# Recognition of a plant LSm5 protein by an antibody Fv

A lysine projects from a strand of the U6 snRNA-associated Sm-like protein LSm5 of Magnoliopsida, offering a partner both a positive charge and a long hydrocarbon stem. Around it lies a mixed surface of acidic, basic and nonpolar side chains. The binder examined here is an antibody Fv, with heavy-chain (HC) and light-chain (LC) variable domains.

Target sequence: MSHNPSQLLPAELIDRCIGSKIWVIMKGDKELVGTLKGFDVYVNMVLEDVTEYEITAEGRRITKLDQILLNGNNIAILVPGGSPDPE

Starting design: VH: QVQLVQSGAEVKKPGASVKVSCKASGYTFTDSMMHWVRQAPGQGLEWMGRINTKSGDTKYAPRLQDRVTMTRDTSTSTVYMELSSLRSEDTAVYYCASVSILDDYWGQGTTVTVSS VL: DVVMTQSPLSLPVTLGQPASISCKSSQSLVNSFGQTGLNWFQQRPGQSPRRLIYQASNRDPGVPDRFSGSGSGTDFTLKISRVEAEDVGVYYCLQTLQLPRLFGQGTRLEIK

Computed backbone of the complex, before any changes:
Amino acid sequence: MSHNPSQLLPAELIDRCIGSKIWVIMKGDKELVGTLKGFDVYVNMVLEDVTEYEITAEGRRITKLDQILLNGNNIAILVPGGSPDPE
Amino acid sequence: QVQLVQSGAEVKKPGASVKVSCKASGYTFTDSMMHWVRQAPGQGLEWMGRINTKSGDTKYAPRLQDRVTMTRDTSTSTVYMELSSLRSEDTAVYYCASVSILDDYWGQGTTVTVSS
Amino acid sequence: DVVMTQSPLSLPVTLGQPASISCKSSQSLVNSFGQTGLNWFQQRPGQSPRRLIYQASNRDPGVPDRFSGSGSGTDFTLKISRVEAEDVGVYYCLQTLQLPRLFGQGTRLEIK
Repeated sequence: MSHNPSQLLPAELIDRCIGSKIWVIMKGDKELVGTLKGFDVYVNMVLEDVTEYEITAEGRRITKLDQILLNGNNIAILVPGGSPDPE
Repeated sequence: QVQLVQSGAEVKKPGASVKVSCKASGYTFTDSMMHWVRQAPGQGLEWMGRINTKSGDTKYAPRLQDRVTMTRDTSTSTVYMELSSLRSEDTAVYYCASVSILDDYWGQGTTVTVSS
Repeated sequence: DVVMTQSPLSLPVTLGQPASISCKSSQSLVNSFGQTGLNWFQQRPGQSPRRLIYQASNRDPGVPDRFSGSGSGTDFTLKISRVEAEDVGVYYCLQTLQLPRLFGQGTRLEIK
């Protein structure tokens, strides 16, 4: 089945997020919001201006990071824009 | 092939402002943050801040945040850094740089001299 | 703010001999993903800075293998196994764990 030019492939949707905020839900208790700098075919990602949200026994922990390299194997859900539940 | 070309040298008096430009080519301008780094004569490197060229969002070094403004023009692929209320200690070479895990590109530097 | 301290500030070296530059941070540069936000830059006389090493130990493309980075946590080292004339310049470490980005003071490498 040929690709309809008006439809986006999943990689093209992610590519349009370069330079923009993306919400990354990791396997486990971590979520990230950061500016997508780039990604590869395995969806390994470089994020900048990152806010990390982690659920701990003492509640939700928020950490600011300048840059991270994410392993694509640890990503469960990608959300263009948006932010995690405040909980 | 990637180039960051900065505006020419400036001579300014104390109390004035300076606006340095940095034109990017050879890559998609809105894909990268642009950083500004300065270096006083005989001194080390000082990070001044950065701008997200897509959104325009900025972060500035706390020491400079009251005097520095960074803007961009996506139609010309150009970033600007303006430093106000100049002092003699602002005499430096000012660099724009796209530096990330993926990139290391620097402009040629712009000399700004502040003298009476 | 994360303070970066380099030593030595001046490093005269005989051609062909090894050189070692230390960088220490006031806090760990390791993030929760185990990555280290520490870069090394070279600035040759009259030139813009150039990155040599990212994430403490990874060489940038085109950087000779005589340059190596090591360390973790708060203590980092840049080594040049055999100094060449073209290595003259100032070397800076930079923390990129968090903003503001902060450079070490620089180490001036000179040939004796």

All structures and outcomes are computed rather than measured, and each change in binding reflects how a predictive model judges the variant's interface. Numbering runs sequentially along each chain and follows no antibody convention. Binder residues carry HC or LC, and residues without a prefix belong to the target.

The lysine is K37. In the starting design it forms a salt bridge with HC D103 and a hydrogen bond with HC S32. Elsewhere, HC R50 pairs with D49, LC R101 pairs with D66, and LC F33 lies against K30, L32, I68 and L70. Each variant is made from and compared with the working design, the best obtained up to that point.

## LC L99->Y

Variant LC L99->Y is predicted to be affinity-preserving. The CDR-L3 leucine rests against D66 in a target loop. Tyrosine keeps that contact and extends its hydroxyl to hydrogen-bond with D49. The added bond brings no evident gain, perhaps because an exposed carboxylate is already well served by water. The starting design remains the working design.

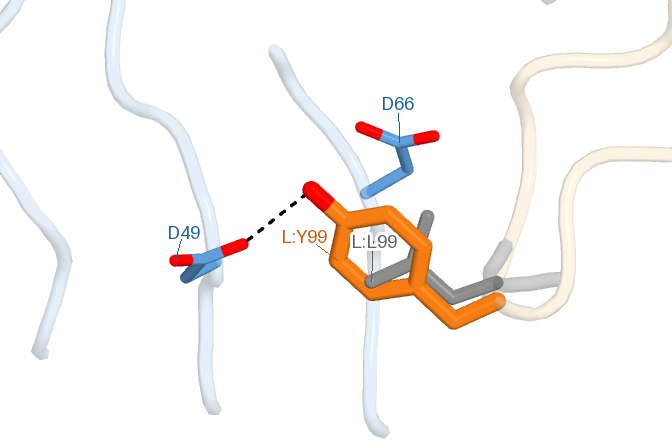
LC L99->Y beside D49 and D66, with the old side chain in gray, the new one in orange and target residues in blue. Each close-up shows one of several predicted models, with close polar atoms joined by dashes; some don't hold up in repeat predictions, and the text doesn't count them.

## LC L97->F

Under the LC L97->F variant, interaction with the target is expected to be essentially unaffected. This CDR-L3 residue lies against L65 and makes a main-chain hydrogen bond with the backbone of D66. Phenylalanine reproduces both, which is reasonable for another nonpolar side chain on the same backbone. The leucine stays.

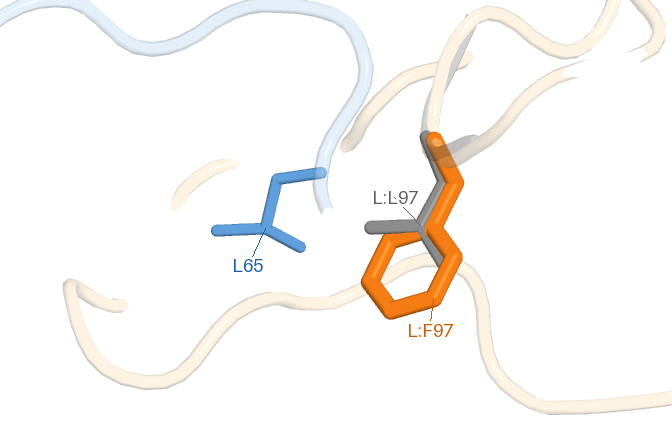
LC L97->F next to target residue L65.

## HC M33->F

If the binder undergoes HC M33->F, its complex with the target is predicted to form about as readily. The CDR-H1 methionine spans T35, E48 and D49, and the phenyl ring covers the same residues. This largely polar patch may offer little reward for a larger hydrophobic surface. The mutation is not adopted.

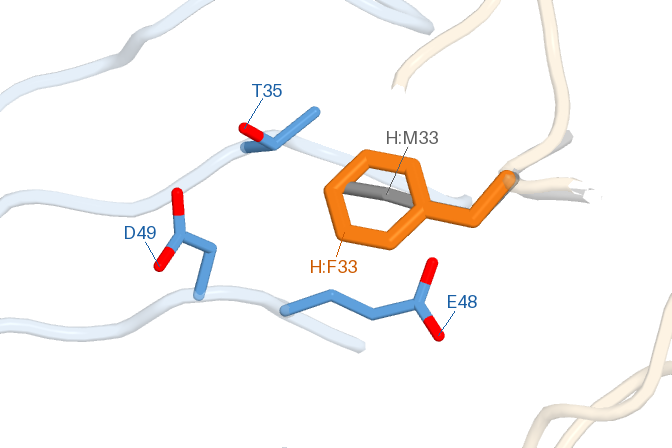
HC M33->F with target residues T35, E48 and D49.

## LC Q35->W

Variant LC Q35->W is predicted to be strongly affinity-lowering. The CDR-L1 glutamine lies along L69 and hydrogen-bonds to its backbone, on a target strand. The tryptophan variant cannot be placed reliably, so its contacts are unknown. A plausible reading is that the bulky indole neither fits the space nor reproduces the amide's bond. The glutamine is retained.

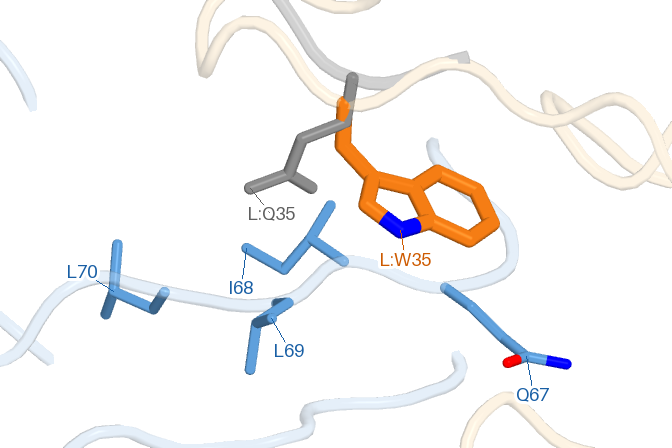
LC Q35->W with target residues Q67, I68, L69 and L70.

## LC S32->W

Under the LC S32->W variant, interaction with the target is expected to be heavily disfavoured. This small CDR-L1 serine hydrogen-bonds to K30 and E52, and its backbone also engages K30. With tryptophan, no dependable arrangement emerges. Its large ring system may be hard to accommodate between these charged side chains, although no contacts are available to confirm this. The working design is unchanged.

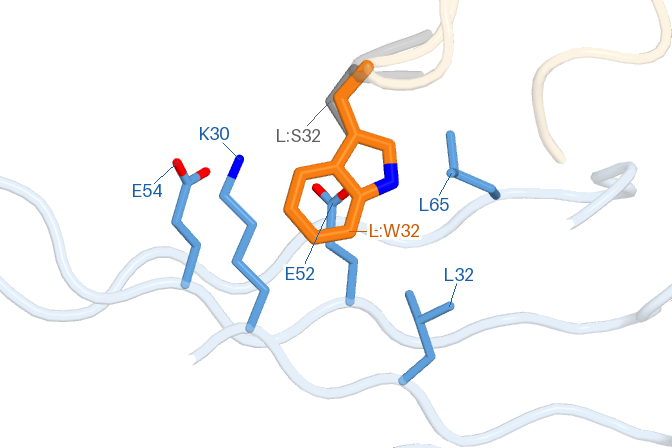
LC S32->W amid target residues K30, L32, E52, E54 and L65.

## HC D31->R

If the binder undergoes HC D31->R, its complex with the target is predicted to form more readily. The CDR-H1 aspartate simply rests on I18. Arginine preserves that contact, reaches the helical residue D15 to form a salt bridge, and hydrogen-bonds to K37 through its backbone.

The gain probably comes from charge and length together, since a short acid near an acidic target residue gives way to a long base able to pair with it. HC R31 enters the working design.

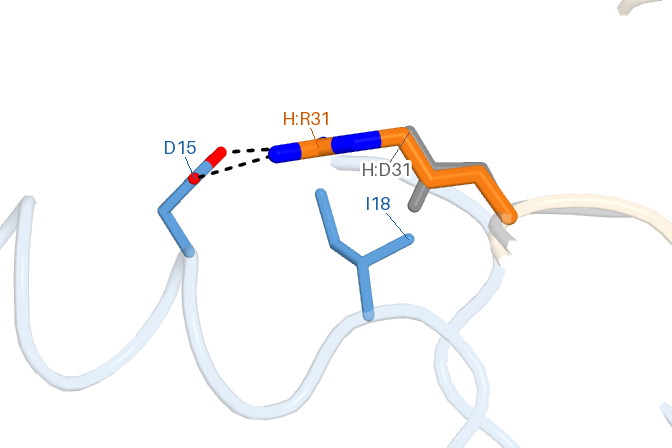
HC D31->R with target residues D15 and I18.

## LC Q35->L

Variant LC Q35->L is computed to be affinity-lowering. Leucine is close to glutamine in size, but its side chain cannot hydrogen-bond to the L69 backbone, and the model leaves its placement uncertain. Taken with the tryptophan result, this suggests that bulk is not the only difficulty and that the polar amide matters. The mutation is discarded.

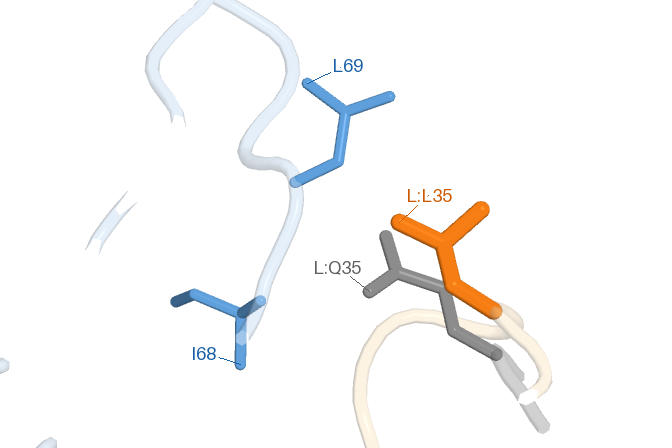
LC Q35->L beside target residues I68 and L69.

## LC S32->Y with LC Q35->N

Under the variant combining LC S32->Y and LC Q35->N, predicted interaction with the target is about unchanged. Tyrosine leans on K30 but gives up the serine's hydrogen bonds to K30 and E52, and neighbouring LC F33 loses touch with K30. Asparagine keeps the bond to the L69 backbone and lies against I68 as well as L69.

The mutations may each be neutral, or a loss at one may offset a gain at the other. In this pairing, at least, LC position 32 tolerates an aromatic residue smaller than tryptophan. The pair is not carried forward.

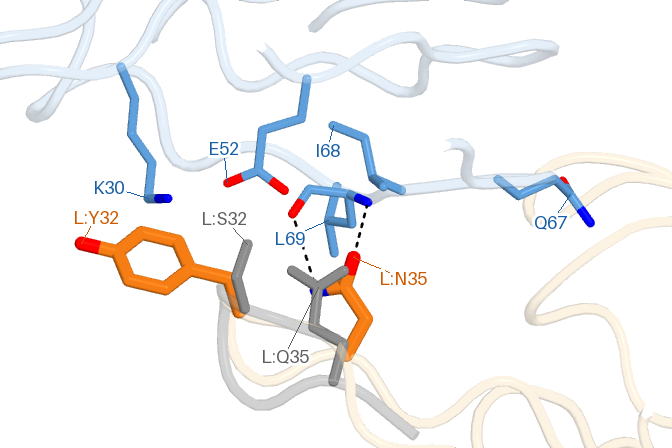
LC S32->Y and LC Q35->N with target residues K30, E52, Q67, I68 and L69.

## LC L97->F in the presence of HC R31

If the working design undergoes LC L97->F, its complex is expected to form as readily as before. In this background the leucine shows only its main-chain bond to D66. Phenylalanine retains the bond and restores contact with L65, but that packing appears to count for little. The leucine again stays.

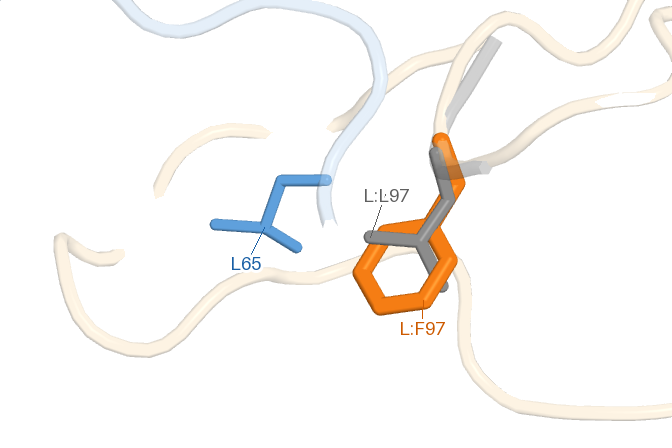
LC L97->F shown with target residue L65.

## LC Q35->N with LC L99->Y

The variant combining LC Q35->N and LC L99->Y is predicted to be affinity-enhancing. The shorter amide maintains the glutamine's bond and packing at L69 and adds contact with I68. Tyrosine rests on D66, as leucine does, and also hydrogen-bonds to D49 and D66. Nearby, LC F33 exchanges its contact with K30 for contacts with E52 and L65, while HC D57 comes close to the like-charged D49, a possible cost.

Neither mutation can take sole credit. The tyrosine is neutral by itself in the starting design, and the asparagine is never examined alone. Closer packing on the strand and polar bonds to the acidic loops may act together. Both mutations join the working design.

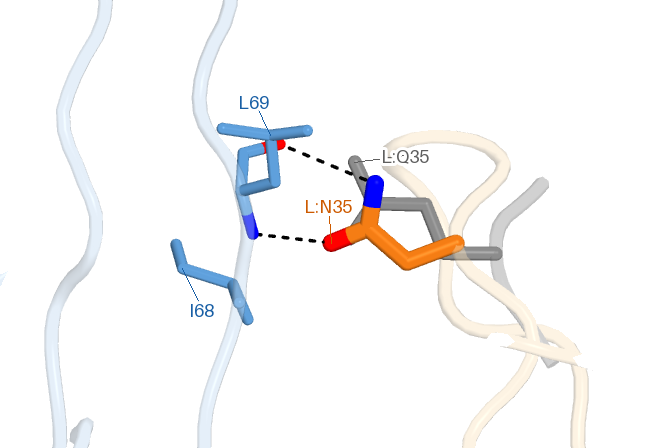
LC Q35->N beside target residues I68 and L69.

## HC S98->I

Under the HC S98->I variant, interaction with the target is predicted to be favoured. The CDR-H3 serine has no persistent contact with the target, and isoleucine only grazes K37. Meanwhile the backbone bond from HC R31 to K37 disappears, as does the contact between LC F33 and L65.

These contacts do not explain the improvement. A branched nonpolar side chain might steady the base of the loop, but that is conjecture. HC I98 is carried forward.

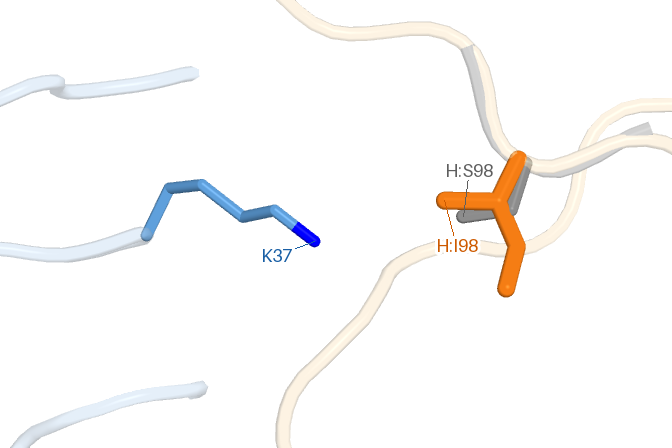
HC S98->I near target residue K37.

## HC M33->F in the presence of HC I98

If the working design now undergoes HC M33->F, the modelled complex forms about as readily. The ring again takes over the methionine's contacts with T35, E48 and D49, while HC K54 loses its bond to the I18 backbone. Similar outcomes in different backgrounds suggest that either side chain covers this patch adequately. Methionine is kept.

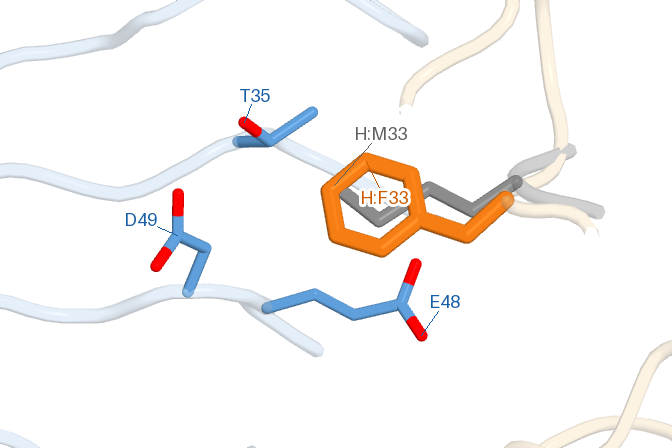
HC M33->F against target residues T35, E48 and D49.

## LC L97->F in the presence of LC Y99

Variant LC L97->F is once more predicted to be affinity-preserving. Phenylalanine adds contact with L65 and leaves the main-chain bond to D66 intact. Even with tyrosine now in the same loop, the larger side chain offers no clear advantage, and the working design retains leucine.

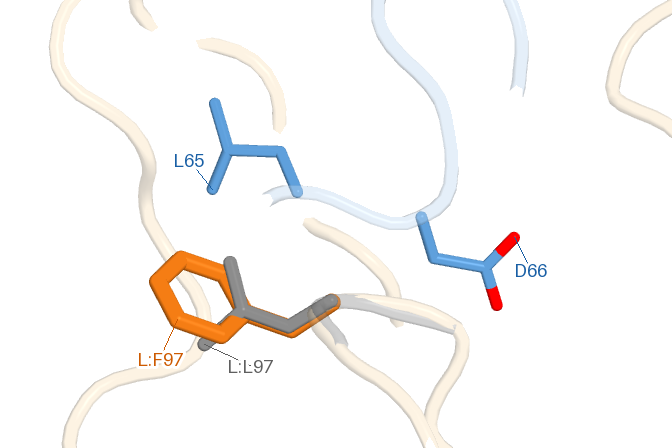
LC L97->F with target residues L65 and D66.

## HC R50->S with HC D103->L

Under the variant combining HC R50->S and HC D103->L, interaction with the target is expected to be strongly disfavoured. The CDR-H2 arginine forms a salt bridge with D49, and the CDR-H3 aspartate forms one with K37. Neither replacement keeps a stable hold on the target. HC S32 also loses its bond to K37, and HC M33 its contact with T35.

The interface partly reorganizes: HC K59 pairs with D49, and the backbones of HC R31 and HC V99 bond to K37 and Q67, respectively. These additions do not compensate. Loss of the original charge pairs is the likely cause, though their separate contributions cannot be resolved. Both mutations are rejected.

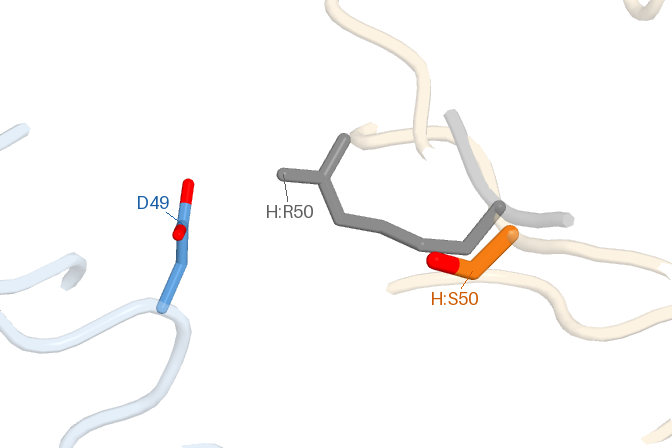
HC R50->S with target residue D49.

## HC T53->P

If the binder undergoes HC T53->P, its complex is predicted to form about as readily. Neither threonine nor proline makes lasting contact with the target from this CDR-H2 position. The loop apparently accepts proline's restricted backbone without benefiting from it. Threonine remains.

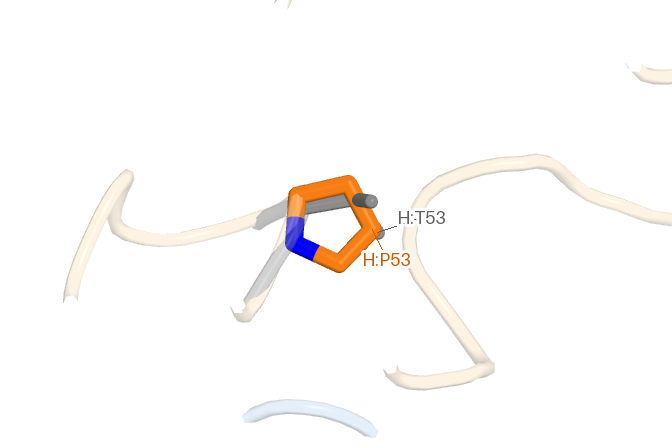
HC T53->P, with no target residue close enough to be drawn.

## HC K54->N

Variant HC K54->N is computed to be affinity-preserving. The CDR-H2 lysine lies over G19 and hydrogen-bonds to S20 and the I18 backbone. Asparagine keeps the G19 and S20 contacts and bonds to the backbone of G19 instead. Elsewhere, HC R31 gains a bond to the D15 backbone, and LC R101 loses its packing against D66. A neutral polar group thus seems to serve as well as a charged one here. The working design keeps lysine.

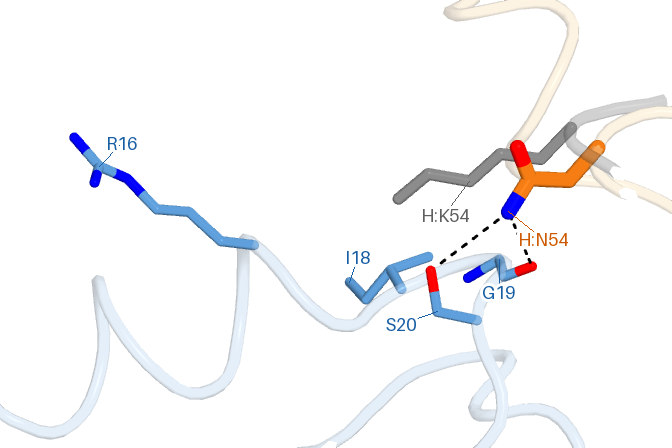
HC K54->N with target residues R16, I18, G19 and S20.

## The resulting design

The best design overall carries HC D31->R, HC S98->I, LC Q35->N and LC L99->Y. Its predicted binding is far better than that of the starting design, although the interface is modelled with only moderate confidence.

Final design: VH: QVQLVQSGAEVKKPGASVKVSCKASGYTFTRSMMHWVRQAPGQGLEWMGRINTKSGDTKYAPRLQDRVTMTRDTSTSTVYMELSSLRSEDTAVYYCAIVSILDDYWGQGTTVTVSS VL: DVVMTQSPLSLPVTLGQPASISCKSSQSLVNSFGNTGLNWFQQRPGQSPRRLIYQASNRDPGVPDRFSGSGSGTDFTLKISRVEAEDVGVYYCLQTLQYPRLFGQGTRLEIK

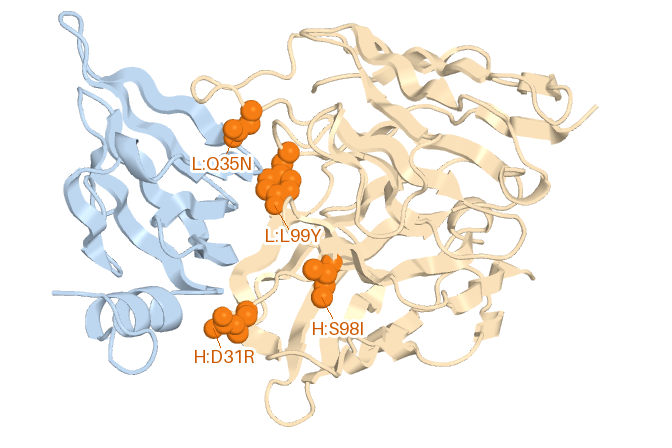
The whole final complex, with the target in pale blue, the binder in pale orange and side chains that differ from the start as orange spheres.

## What LSm5 asks of a binder

The predictions favour complementary charges spread across the site: HC R31 opposite D15, HC R50 opposite D49 and HC D103 opposite K37. LC R101 supplies a similar pairing with D66, though it is never varied. Also untested are the main nonpolar contacts, with HC I101 and HC L102 around V46, and LC F33 among M26, L32, I68 and L70.

At LC position 35, the predictions favour an amide that can bond to the L69 backbone. The best combination tried is asparagine there with tyrosine at LC position 99, although in the final model that tyrosine retains only its packing on D66. Isoleucine is preferred to serine at HC position 98, for reasons the contacts leave open. Phenylalanine at HC position 33 or LC position 97, proline at HC position 53 and asparagine at HC position 54 are tolerated without clear gain.

The predictions argue against leucine or tryptophan at LC position 35, tryptophan at LC position 32, and the joint removal of the charges at HC positions 50 and 103.